# Redesigning a minibinder against a Mut7-C RNAse domain protein

The most distinctive feature of this site is a phenylalanine held out on a loop, flanked by a proline and followed closely by an aspartate. A binder has to cover the greasy ring and satisfy the charge beside it. The target is the Mut7-C RNAse domain-containing protein from a Spirochaetales bacterium, and the binder is an 82-residue minibinder. Structures and outcomes alike are computed here, and no experiment has checked them.

Target sequence: MQRQARPPIPIPSFILDVHLGKLARYLRLLGFDVAYANHWDDPEIVQKALEEHRTILTRDRGLLERKAVVSGYLVQNLKPEDQLQEVLDRFGLRPFLDPYSRCPLCGTPIEPISKEQVLSLLPPKVAKRYRKFYHCPSCGKVYWKGDHFRNLGELIQRARKASS

Starting binder sequence: QVELDENDPKVQKLMEKALKEIEERKKEGKDMDEEERHHLAKKTAQEFVMKHGEGLTDDEALAMARKFFLLLKKALDEVAAQ

This is the structural model for those sequences.
């Protein structure tokens, strides 16, 4: 009886240790699947990485040296913006930047939703000004291009450029 | 060395599915913008490799996804420009 092979994962999913919170937020904002919580300990990170087929990103060699770790990467840079460039380069992710595709709070893919379905949740100026809306099916938060994504422009421009 | 055969029926099936979606949106006057086309291409490329990438390493799967993404994105952009 042959054991079934794990399916290939062409765009990596990540799990980040607790010290990489800004990097985790940047990767989520650019459309990547990132597991992160500020309270997970090392055994929990390793177990989640195995169960969910995630690559561990960390600056802690000790975490990556654990016997159970299958996929991991030791992040070299200290500044979050440099860490982002490092990860994008290491994993070849720049073609797959997909800003506005995931909830900034929980990382769940957001889905289109009609204005009519969320009208009671919108500030009147937003309902008047914007036509396209999205919601997070996990946490219920409603999004639109505008104030929620206004500060992504510089991040996106930097993410599309090669590291210098 | 990962190769993507544009004439493979498995490639054509997923390409045609995505192209049909953008054509239907265009007929309804609800054209996909650049970000929506990019998202559709990324999602479809990942779907293709997950369904048809058995035996590939993760690096090979990523390379195949990139090739499929570029092929589909070009086709979607051409439809949008019509």
């Amino acid at each position: 009886m042959q054991r079934q092979a794990r399916p290939p994962i062409p765009i990596p999913s990540f799990i980040l240790d607790v010290h990489l919170g800004k990097l985790a937020r940047y990767l989520r904002l650019l459309g990547f699947d990132v597991a992160y919580a500020n309270h997970w300990d090392d055994p929990e990170i390793v177990q989640k990485a195995l169960e969910e087929h995630r690559t561990i990103l960390t600056r802690d060699r000790g975490l990556l040296e654990r016997k159970a770790v299958v996929s991991g990467y030791l992040v070299q840079n200290l500044k979050p913006e440099d860490q982002l460039q490092e990860v994008l380069d290491r994993f070849g992710l720049r073609p797959f930047l997909d800003p506005y595709s995931r909830c900034p709070l929980c990382g769940t893919p957001i889905e289109p939703i009609s204005k009519e379905q969320v009208l009671s949740l919108l500030p009147p100026k937003v309902a008047k000004r914007y036509r396209k809306f999205y919601h997070c099916p996990s946490c219920g938060k409603v999004y639109w291009k505008g104030d929620h994504f206004r500060n992504l422009g510089e991040l996106i421009q930097r993410a599309r450029k090669a590291s210098s | 060395q990962v190769e993507l055969d544009e004439n493979d029926p498995k490639v054509q099936k997923l390409m045609e599915k995505a192209l049909k979606e953008i054509e239907e949106r265009k007929k309804e006057g609800k054209d996909m913008d650049e970000e929506e086309r990019h998202h559709l291409a990324k999602k479809t490329a990942q779907e293709f490799v997950m369904k048809h990438g058995e035996g590939l390493t993760d690096d090979e799967a990523l390379a195949m996804a990139r090739k499929f993404f570029l092929l589909l994105k070009k086709a979607l952009d051409e439809v949008a420009a019509q």

The ring is the target's Phe96, between Pro95 and Leu97, with Asp98 just beyond. A second loop offers Pro10 and Ile11, and Lys132 and Lys145 add positive charge. In the starting model, binder helix 2 does most of the work: Lys42 pairs with Asp98 and packs on Phe96, while Glu35 and Glu36 face the lysines. Helix 3 adds Leu62, Arg66 and Phe69 around Phe96.

## 1. Leu19Lys, His38Asn and Phe69His

Leu19, in helix 1, had no steady target contact. His38, in helix 2, hydrogen-bonded to the backbone of Pro95 and Leu97, and Phe69, in helix 3, packed on Phe96. With all three substitutions, predicted binding improved greatly over the starting design, so this mutant became the incumbent. Asn38 kept only the bond to Leu97's backbone, His69 just grazed Pro95 and Phe96, and the binder's Glu36 gained a hydrogen bond to Tyr134. That new polar contact may have helped, but the gain can't be assigned to any one substitution.

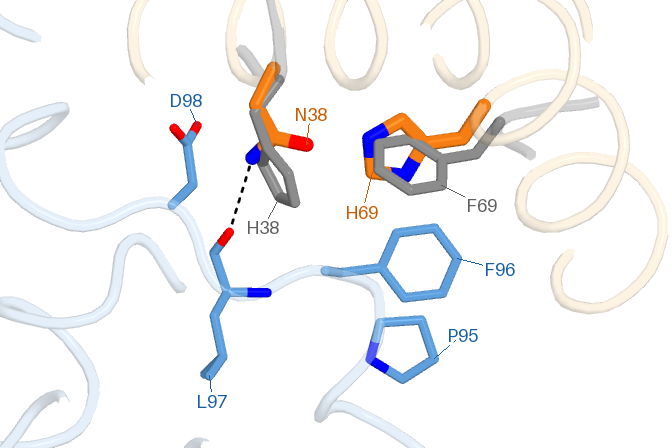
Close-up of His38Asn and Phe69His, with old side chains gray, new ones orange, and the target's Pro95, Phe96, Leu97 and Asp98 blue. In every panel, a dashed line is a polar contact in that particular model; some don't hold up in repeat predictions, and the text doesn't count them.

## 2. Glu35Arg and Lys42Leu

Both sit in helix 2. Glu35 packed on Tyr100 and formed a salt bridge with Lys145. Lys42 paired with Asp98, hydrogen-bonded to the backbone of Gly31 and Phe96, and packed on Ile11, Phe96 and Asp98. The model suggested that the pair left affinity far lower than before, and the incumbent stayed. Arg35 gained contacts with Tyr134 but sat near Lys145, like charge facing like. Leu42 still packed on Phe96 and Asp98, yet an uncharged side chain can't pair with Asp98, which probably hurt.

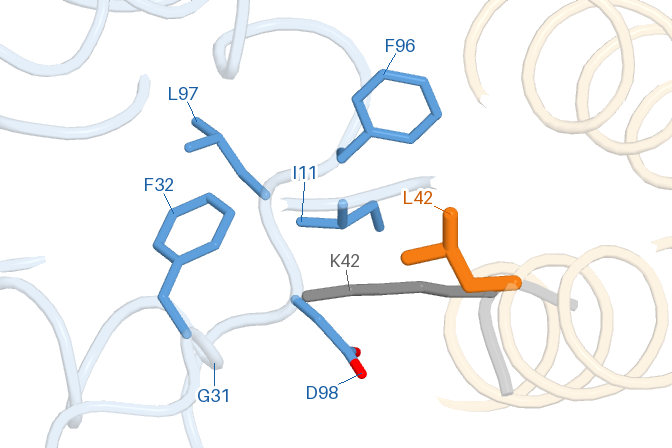
Close-up of Lys42Leu, with the target's Ile11, Gly31, Phe32, Phe96, Leu97 and Asp98.

## 3. Arg25Asp, Asp31Asn and Glu35Arg

Arg25, in helix 1, lay near Lys132, an unfavorable match of charges. Asp31, in the loop before helix 2, used its backbone to hydrogen-bond to Lys132, and Glu35 held Lys145 and Tyr100. Following these substitutions, the modelled complex showed impaired binding, and the incumbent was kept. Asp25 made no steady contact, and Asn31 preserved the backbone bond. Arg35 bonded to Tyr134 and to Tyr100's backbone but lost the salt bridge to Lys145, a plausible cost of reversing its charge.

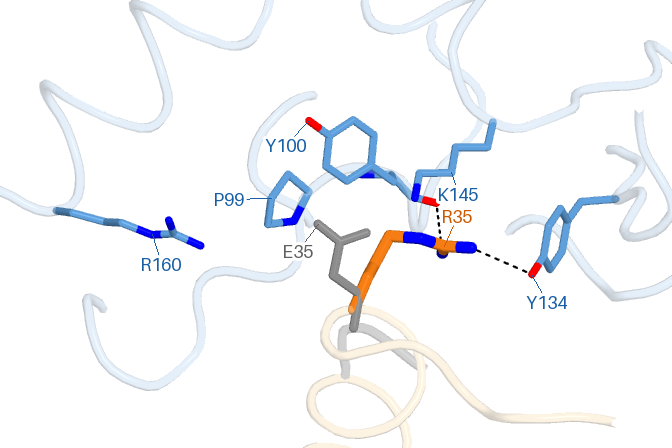
Close-up of Glu35Arg, with the target's Pro99, Tyr100, Tyr134, Lys145 and Arg160.

## 4. Met64Ile and Val79Ile

Both residues are in helix 3, and neither had a steady contact with the target. All told, this mutant was predicted to bind much more weakly, so the incumbent stood. The model couldn't settle on a reliable placement for it. Nothing at the interface explains so large a drop from two such modest greasy swaps.

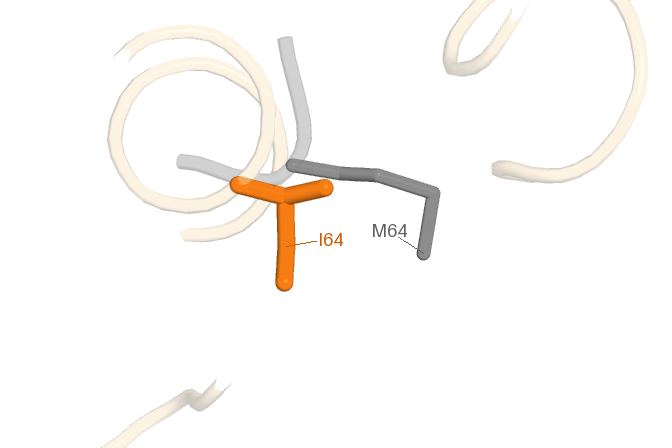
Close-up of Met64Ile, where no target residue is close enough to be drawn.

## 5. Met32Asn and His69Phe

Met32, in the loop before helix 2, lightly brushed Lys132, while His69 grazed Pro95 and Phe96. Here's what the pair did to the binder in the model: it lowered affinity, and the incumbent remained. Phe69 packed on both Pro95 and Phe96, but Glu36 lost its salt bridge to Lys132 and Asn38 its bond to Leu97's backbone. The added greasy contact may not have repaid those polar losses.

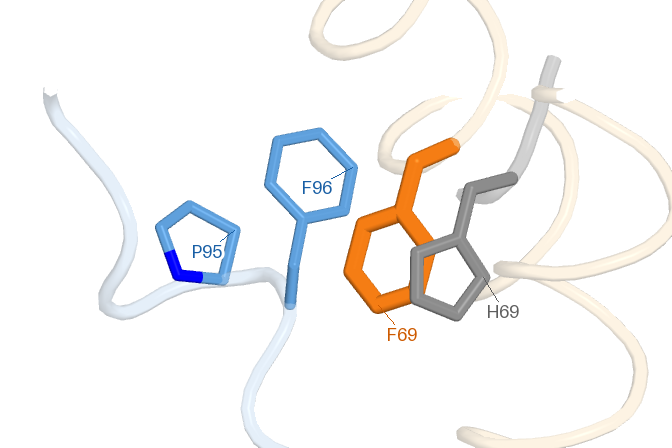
Close-up of His69Phe, with the target's Pro95 and Phe96.

## 6. His39Tyr and Arg66Leu

His39, in helix 2, hydrogen-bonded to Asp98 and packed on it. Arg66, in helix 3, packed on Pro95 and Phe96. Predicted binding deteriorated sharply versus the incumbent, which was retained. Tyr39 kept both kinds of contact with Asp98, but Leu66 had no steady hold on the target, and the whole binder sat differently. Leucine is shorter than arginine, which may be why that contact vanished.

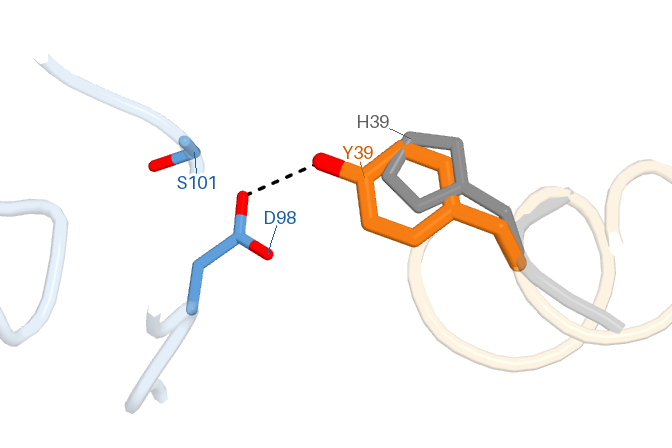
Close-up of His39Tyr, the old binder laid onto the new pose, with the target's Asp98 and Ser101.

## 7. Gln46Asp and Met50Arg

These neighbors in helix 2 face the proline-rich loop: Gln46 packed on Pro10 and Ile11, and Met50 on Pro10. The model suggested that the two substitutions left affinity higher than before, and both were carried forward in a new incumbent. Asp46 kept Ile11 but not Pro10, Arg50 still packed on Pro10, and His39 added packing on Ser101. Arginine's long side chain can evidently stand in for methionine here, though the contacts don't clearly account for the gain.

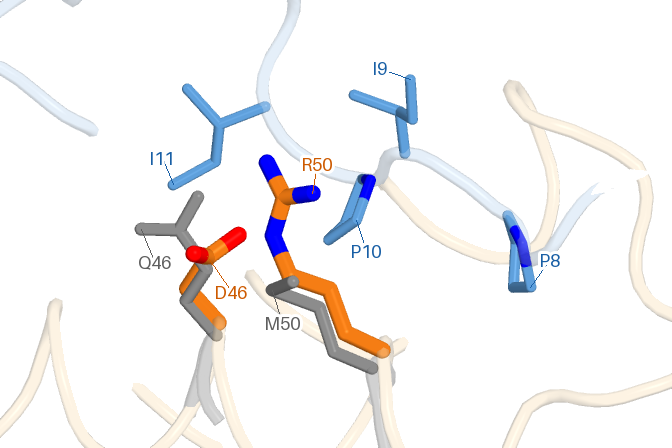
Close-up of Gln46Asp and Met50Arg, with the target's Pro8, Ile9, Pro10 and Ile11.

## 8. Asn38Tyr, Glu60Trp and Leu62Tyr

Asn38 held Leu97's backbone. Glu60, in helix 3, had no steady contact, and nearby Leu62 packed on Pro10 and Phe96. Following the three substitutions, the computed complex showed badly impaired binding, and the incumbent stayed. No trustworthy pose emerged, so the new contacts are unknown. All three replacements are large aromatics, and their bulk may simply have been too much for the existing fit.

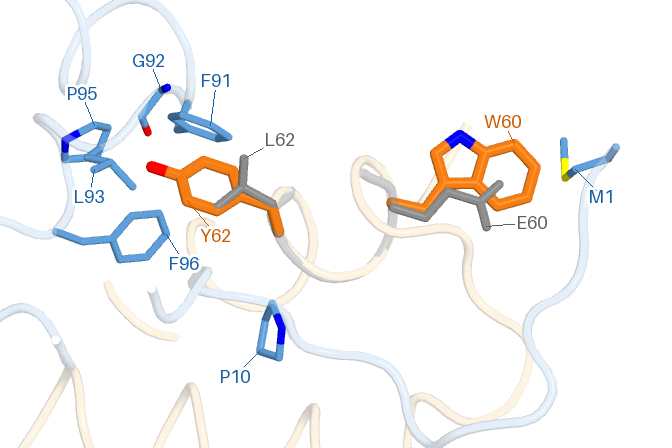
Close-up of Leu62Tyr and Glu60Trp, the mutant laid onto the earlier design's pose, with the target's Met1, Pro10, Phe91, Gly92, Leu93, Pro95 and Phe96.

## 9. Asp31Asn, Thr57Asn and Arg66Ile

Asp31 offered its backbone bond to Lys132, Thr57, in the loop before helix 3, touched nothing steadily, and Arg66 packed on Pro95 and Phe96. All told, this mutant was predicted to bind the target far more weakly, and the incumbent held. Its placement was unreliable, so no new contacts can be read. Isoleucine is shorter than arginine and may not cover the same surface, but the other two substitutions can't be ruled out.

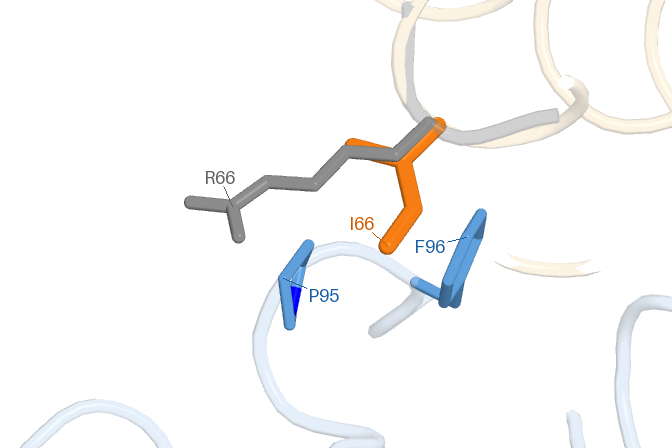
Close-up of Arg66Ile, the mutant laid onto the earlier design's pose, with the target's Pro95 and Phe96.

## 10. Arg50Ser, Asp58Glu and His69Arg

Arg50 packed on Pro10. Asp58, at the start of helix 3, formed a salt bridge with Arg6 and hydrogen-bonded to Ile9's backbone. His69 only skimmed Pro95 and Phe96. Here's what the trio did in the model: it lowered affinity drastically, leaving the incumbent in place. Again, the pose was too uncertain to interpret. Serine is probably too small to replace arginine's packing on Pro10, though Glu58 and Arg69 may share the blame.

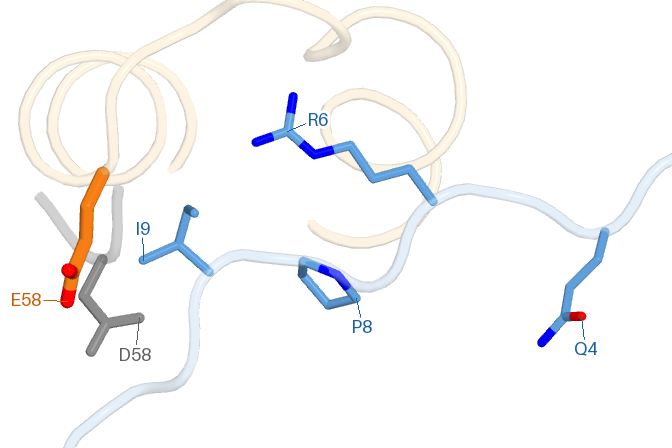
Close-up of Asp58Glu, with the target's Gln4, Arg6, Pro8 and Ile9.

## 11. Arg25Lys, Lys30Asp and Asp33Trp

Arg25 lay near Lys132, Lys30 lightly touched Ser114 from its loop, and Asp33, also in the loop, formed a salt bridge with Lys145. Predicted binding fell far below the incumbent's, so the incumbent continued. Asp30 gained a salt bridge to Lys132, and Trp33 packed on Lys132 and Lys145. But the pose shifted, costing Lys42 its contacts with Ile11 and Gly31, and His39 its packing on Ser101. Tryptophan carries no charge to pair with Lys145, a likely part of the loss.

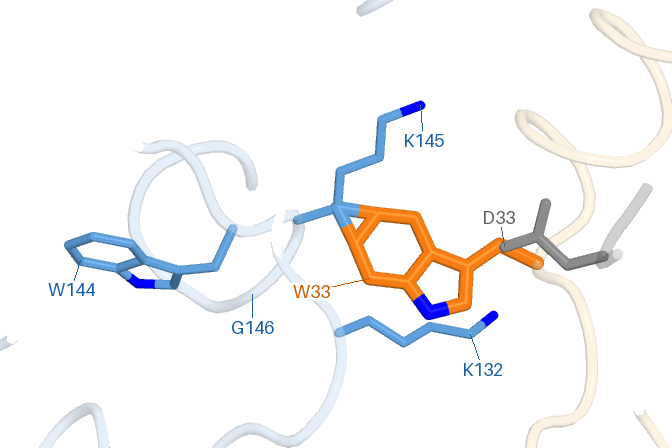
Close-up of Asp33Trp, with the target's Lys132, Trp144, Lys145 and Gly146.

## 12. Arg25Glu and Asp33Leu

The same two neighborhoods were altered again: Arg25, near the like-charged Lys132, and Asp33, paired with Lys145. The model suggested that the substitutions left affinity far lower than before, and the incumbent was kept. It gave no dependable pose. Leucine, like tryptophan, can't form a salt bridge with Lys145, whatever Glu25 might have offered Lys132.

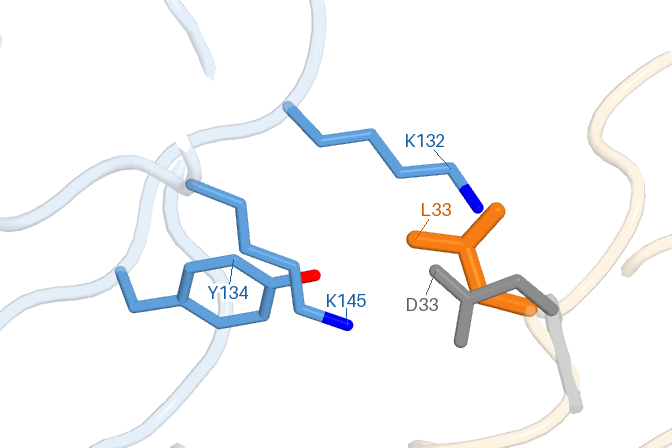
Close-up of Asp33Leu, the mutant laid onto the earlier design's pose, with the target's Lys132, Tyr134 and Lys145.

## 13. His39Arg, Arg50Met and Thr57Ser

His39 hydrogen-bonded to Asp98 and packed on it and Ser101. Arg50 packed on Pro10, and Thr57 had no steady contact. Following these substitutions, the modelled complex showed severely impaired binding, and the incumbent remained. Arginine might seem a natural partner for Asp98, yet the model found no reliable pose to show whether they met. The cause is unclear.

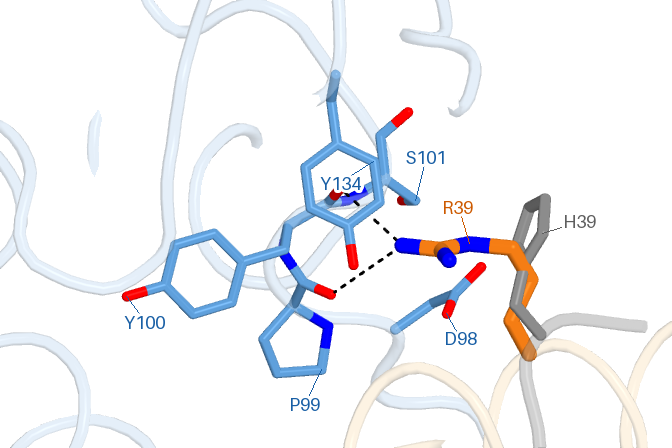
Close-up of His39Arg, with the target's Asp98, Pro99, Tyr100, Ser101 and Tyr134.

## 14. Asp59Glu, Phe68His and Leu70Glu

All three residues are in helix 3, and none had a steady target contact. All told, the mutant was predicted to bind more strongly, and it became the incumbent with all three substitutions. The new side chains didn't touch the target either. Between two of them, however, His69 gained a hydrogen bond to Pro95's backbone, which may have contributed.

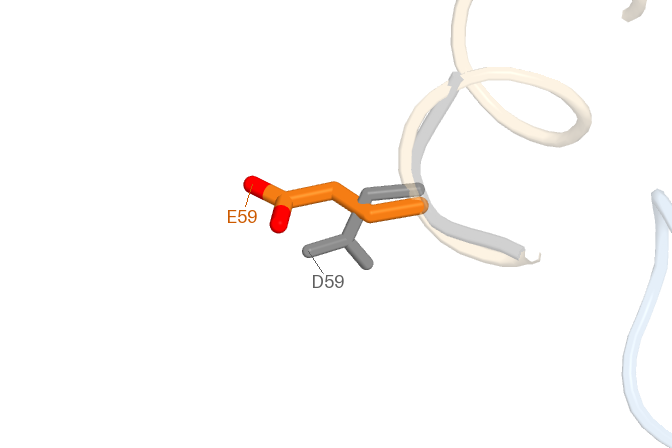
Close-up of Asp59Glu, where no target residue is close enough to be drawn.

## 15. Gly29Ser, Glu35Asp and Lys42Tyr

Gly29, in the loop, touched nothing steadily. Glu35 held Tyr100 and Lys145, and Lys42 joined Asp98, Phe96, Ile11 and Gly31. Here's what the trio did in the model: it lowered affinity severely, and the incumbent stayed. Asp35 kept its partners and added Arg160, but Tyr42 packed only on Ile11. The pose shifted, and residues 46, 49 and 50 lost their packing on Ile11 or Pro10. Tyrosine, like leucine before it, lacks the positive charge that suits Asp98.

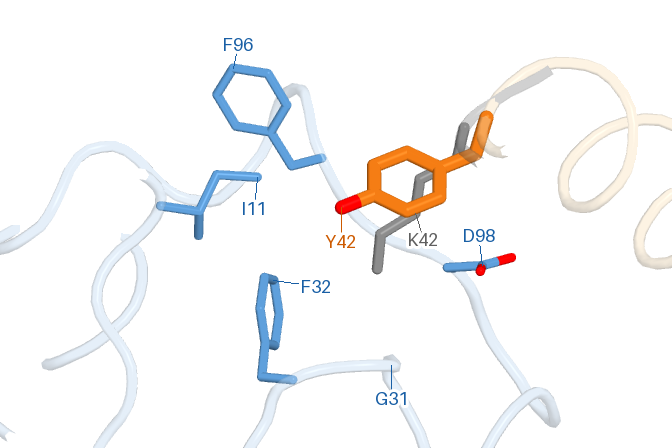
Close-up of Lys42Tyr, with the target's Ile11, Gly31, Phe32, Phe96 and Asp98.

## 16. Gly29Ala and Gly53Ile

Gly29 had no steady contact, and Gly53, in the loop between helices 2 and 3, barely met Pro8. Predicted binding deteriorated versus the incumbent, which was retained. Ile53 packed on Pro7 and Pro8, but Lys42 lost its salt bridge to Asp98, and Asp58 and His69 lost their bonds to the backbone of Ile9 and Pro95. Extra greasy contact probably didn't make up for those polar losses.

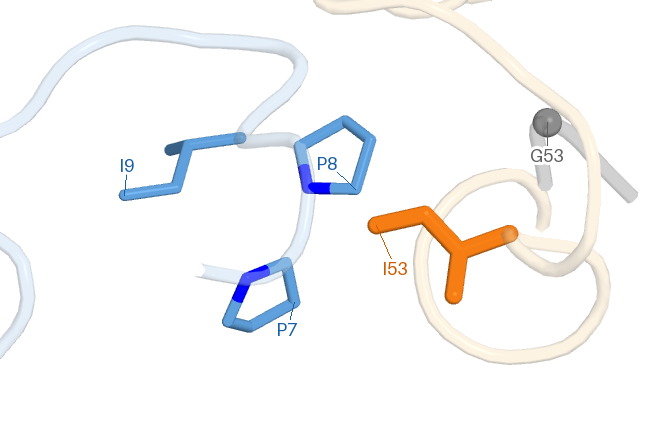
Close-up of Gly53Ile, with the target's Pro7, Pro8 and Ile9.

## 17. Val49Ile and Ala63Glu

Val49, in helix 2, packed on Pro10, while Ala63, in helix 3, had no steady contact. The model suggested that this pair left affinity higher than before, and both substitutions passed into a new incumbent. Ile49 still packed on Pro10, and Glu63 stayed clear of the target. Isoleucine's slightly larger greasy surface may suit the proline, but Glu63's share is unknown.

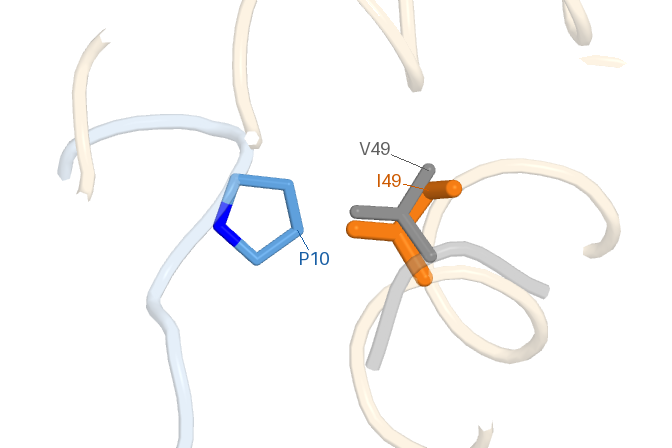
Close-up of Val49Ile, with the target's Pro10.

## 18. Asp31Pro, Leu40Phe and Leu72Phe

Asp31 bonded to Lys132 through its backbone. Leu40, in helix 2, and Leu72, in helix 3, had no steady contacts. Following the three substitutions, the computed complex showed essentially unchanged binding, so the incumbent stayed. Pro31 kept the backbone bond, Phe40 and Phe72 touched nothing steadily, and Asp46 lost its packing on Ile11. Since the contact at 31 comes from the backbone, its side chain may matter little.

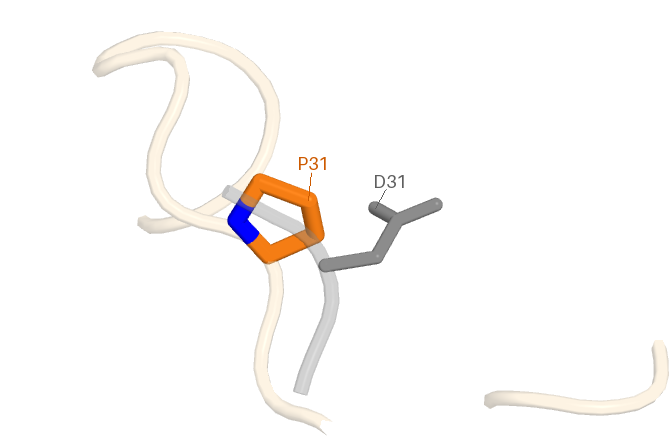
Close-up of Asp31Pro, where no target residue is close enough to be drawn.

## What this target wants from a binder

The overall best was the mutant that introduced Val49Ile and Ala63Glu, on top of the substitutions carried forward earlier. It is predicted to bind far better than the starting design.

Final binder sequence: QVELDENDPKVQKLMEKAKKEIEERKKEGKDMDEEERNHLAKKTADEFIRKHGEGLTDEEALEMARKHHELLKKALDEVAAQ

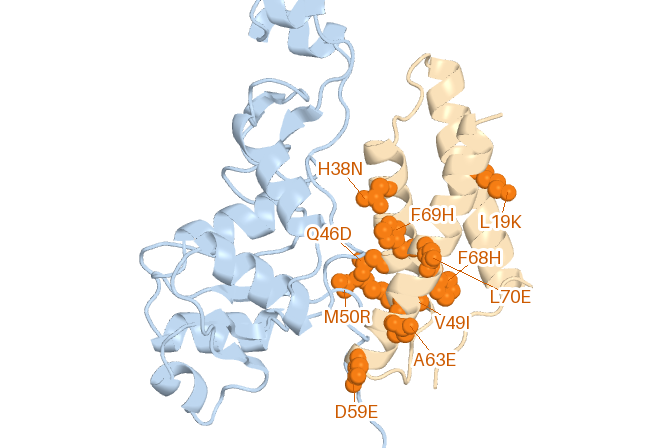
The whole final complex, with the target pale blue, the binder pale orange, and side chains that differ from the start as orange spheres.

The predictions favor a helix 2 that matches the target's charges. Position 42 wants a lysine, which can reach Asp98 and still pack on Phe96; both uncharged replacements came with large losses. Positions 33 and 35 favor acids facing Lys145. At 35, glutamate is the safest choice, since arginine appeared only in weaker mutants and aspartate's one trial was clouded by Lys42Tyr. Glu36, never altered, serves Lys132 and Tyr134.

Around Phe96, keep Arg66 and Leu62, and keep His39 beside Asp98. A small polar Asn38 and a His69 can both bond to the loop's backbone, and larger or greasier replacements there appeared only in weaker mutants. Against Pro10, the model favors Ile49 and Arg50, with Asp58 reaching Arg6 nearby.

What to avoid is trading a charged or hydrogen-bonding partner for greasy bulk, even when the new side chain finds something to pack against. Most substitutions were tested in company, so these are leanings rather than rules. Residues away from the interface also deserve care: Met64Ile and Val79Ile touched nothing, yet together they came with a large predicted loss.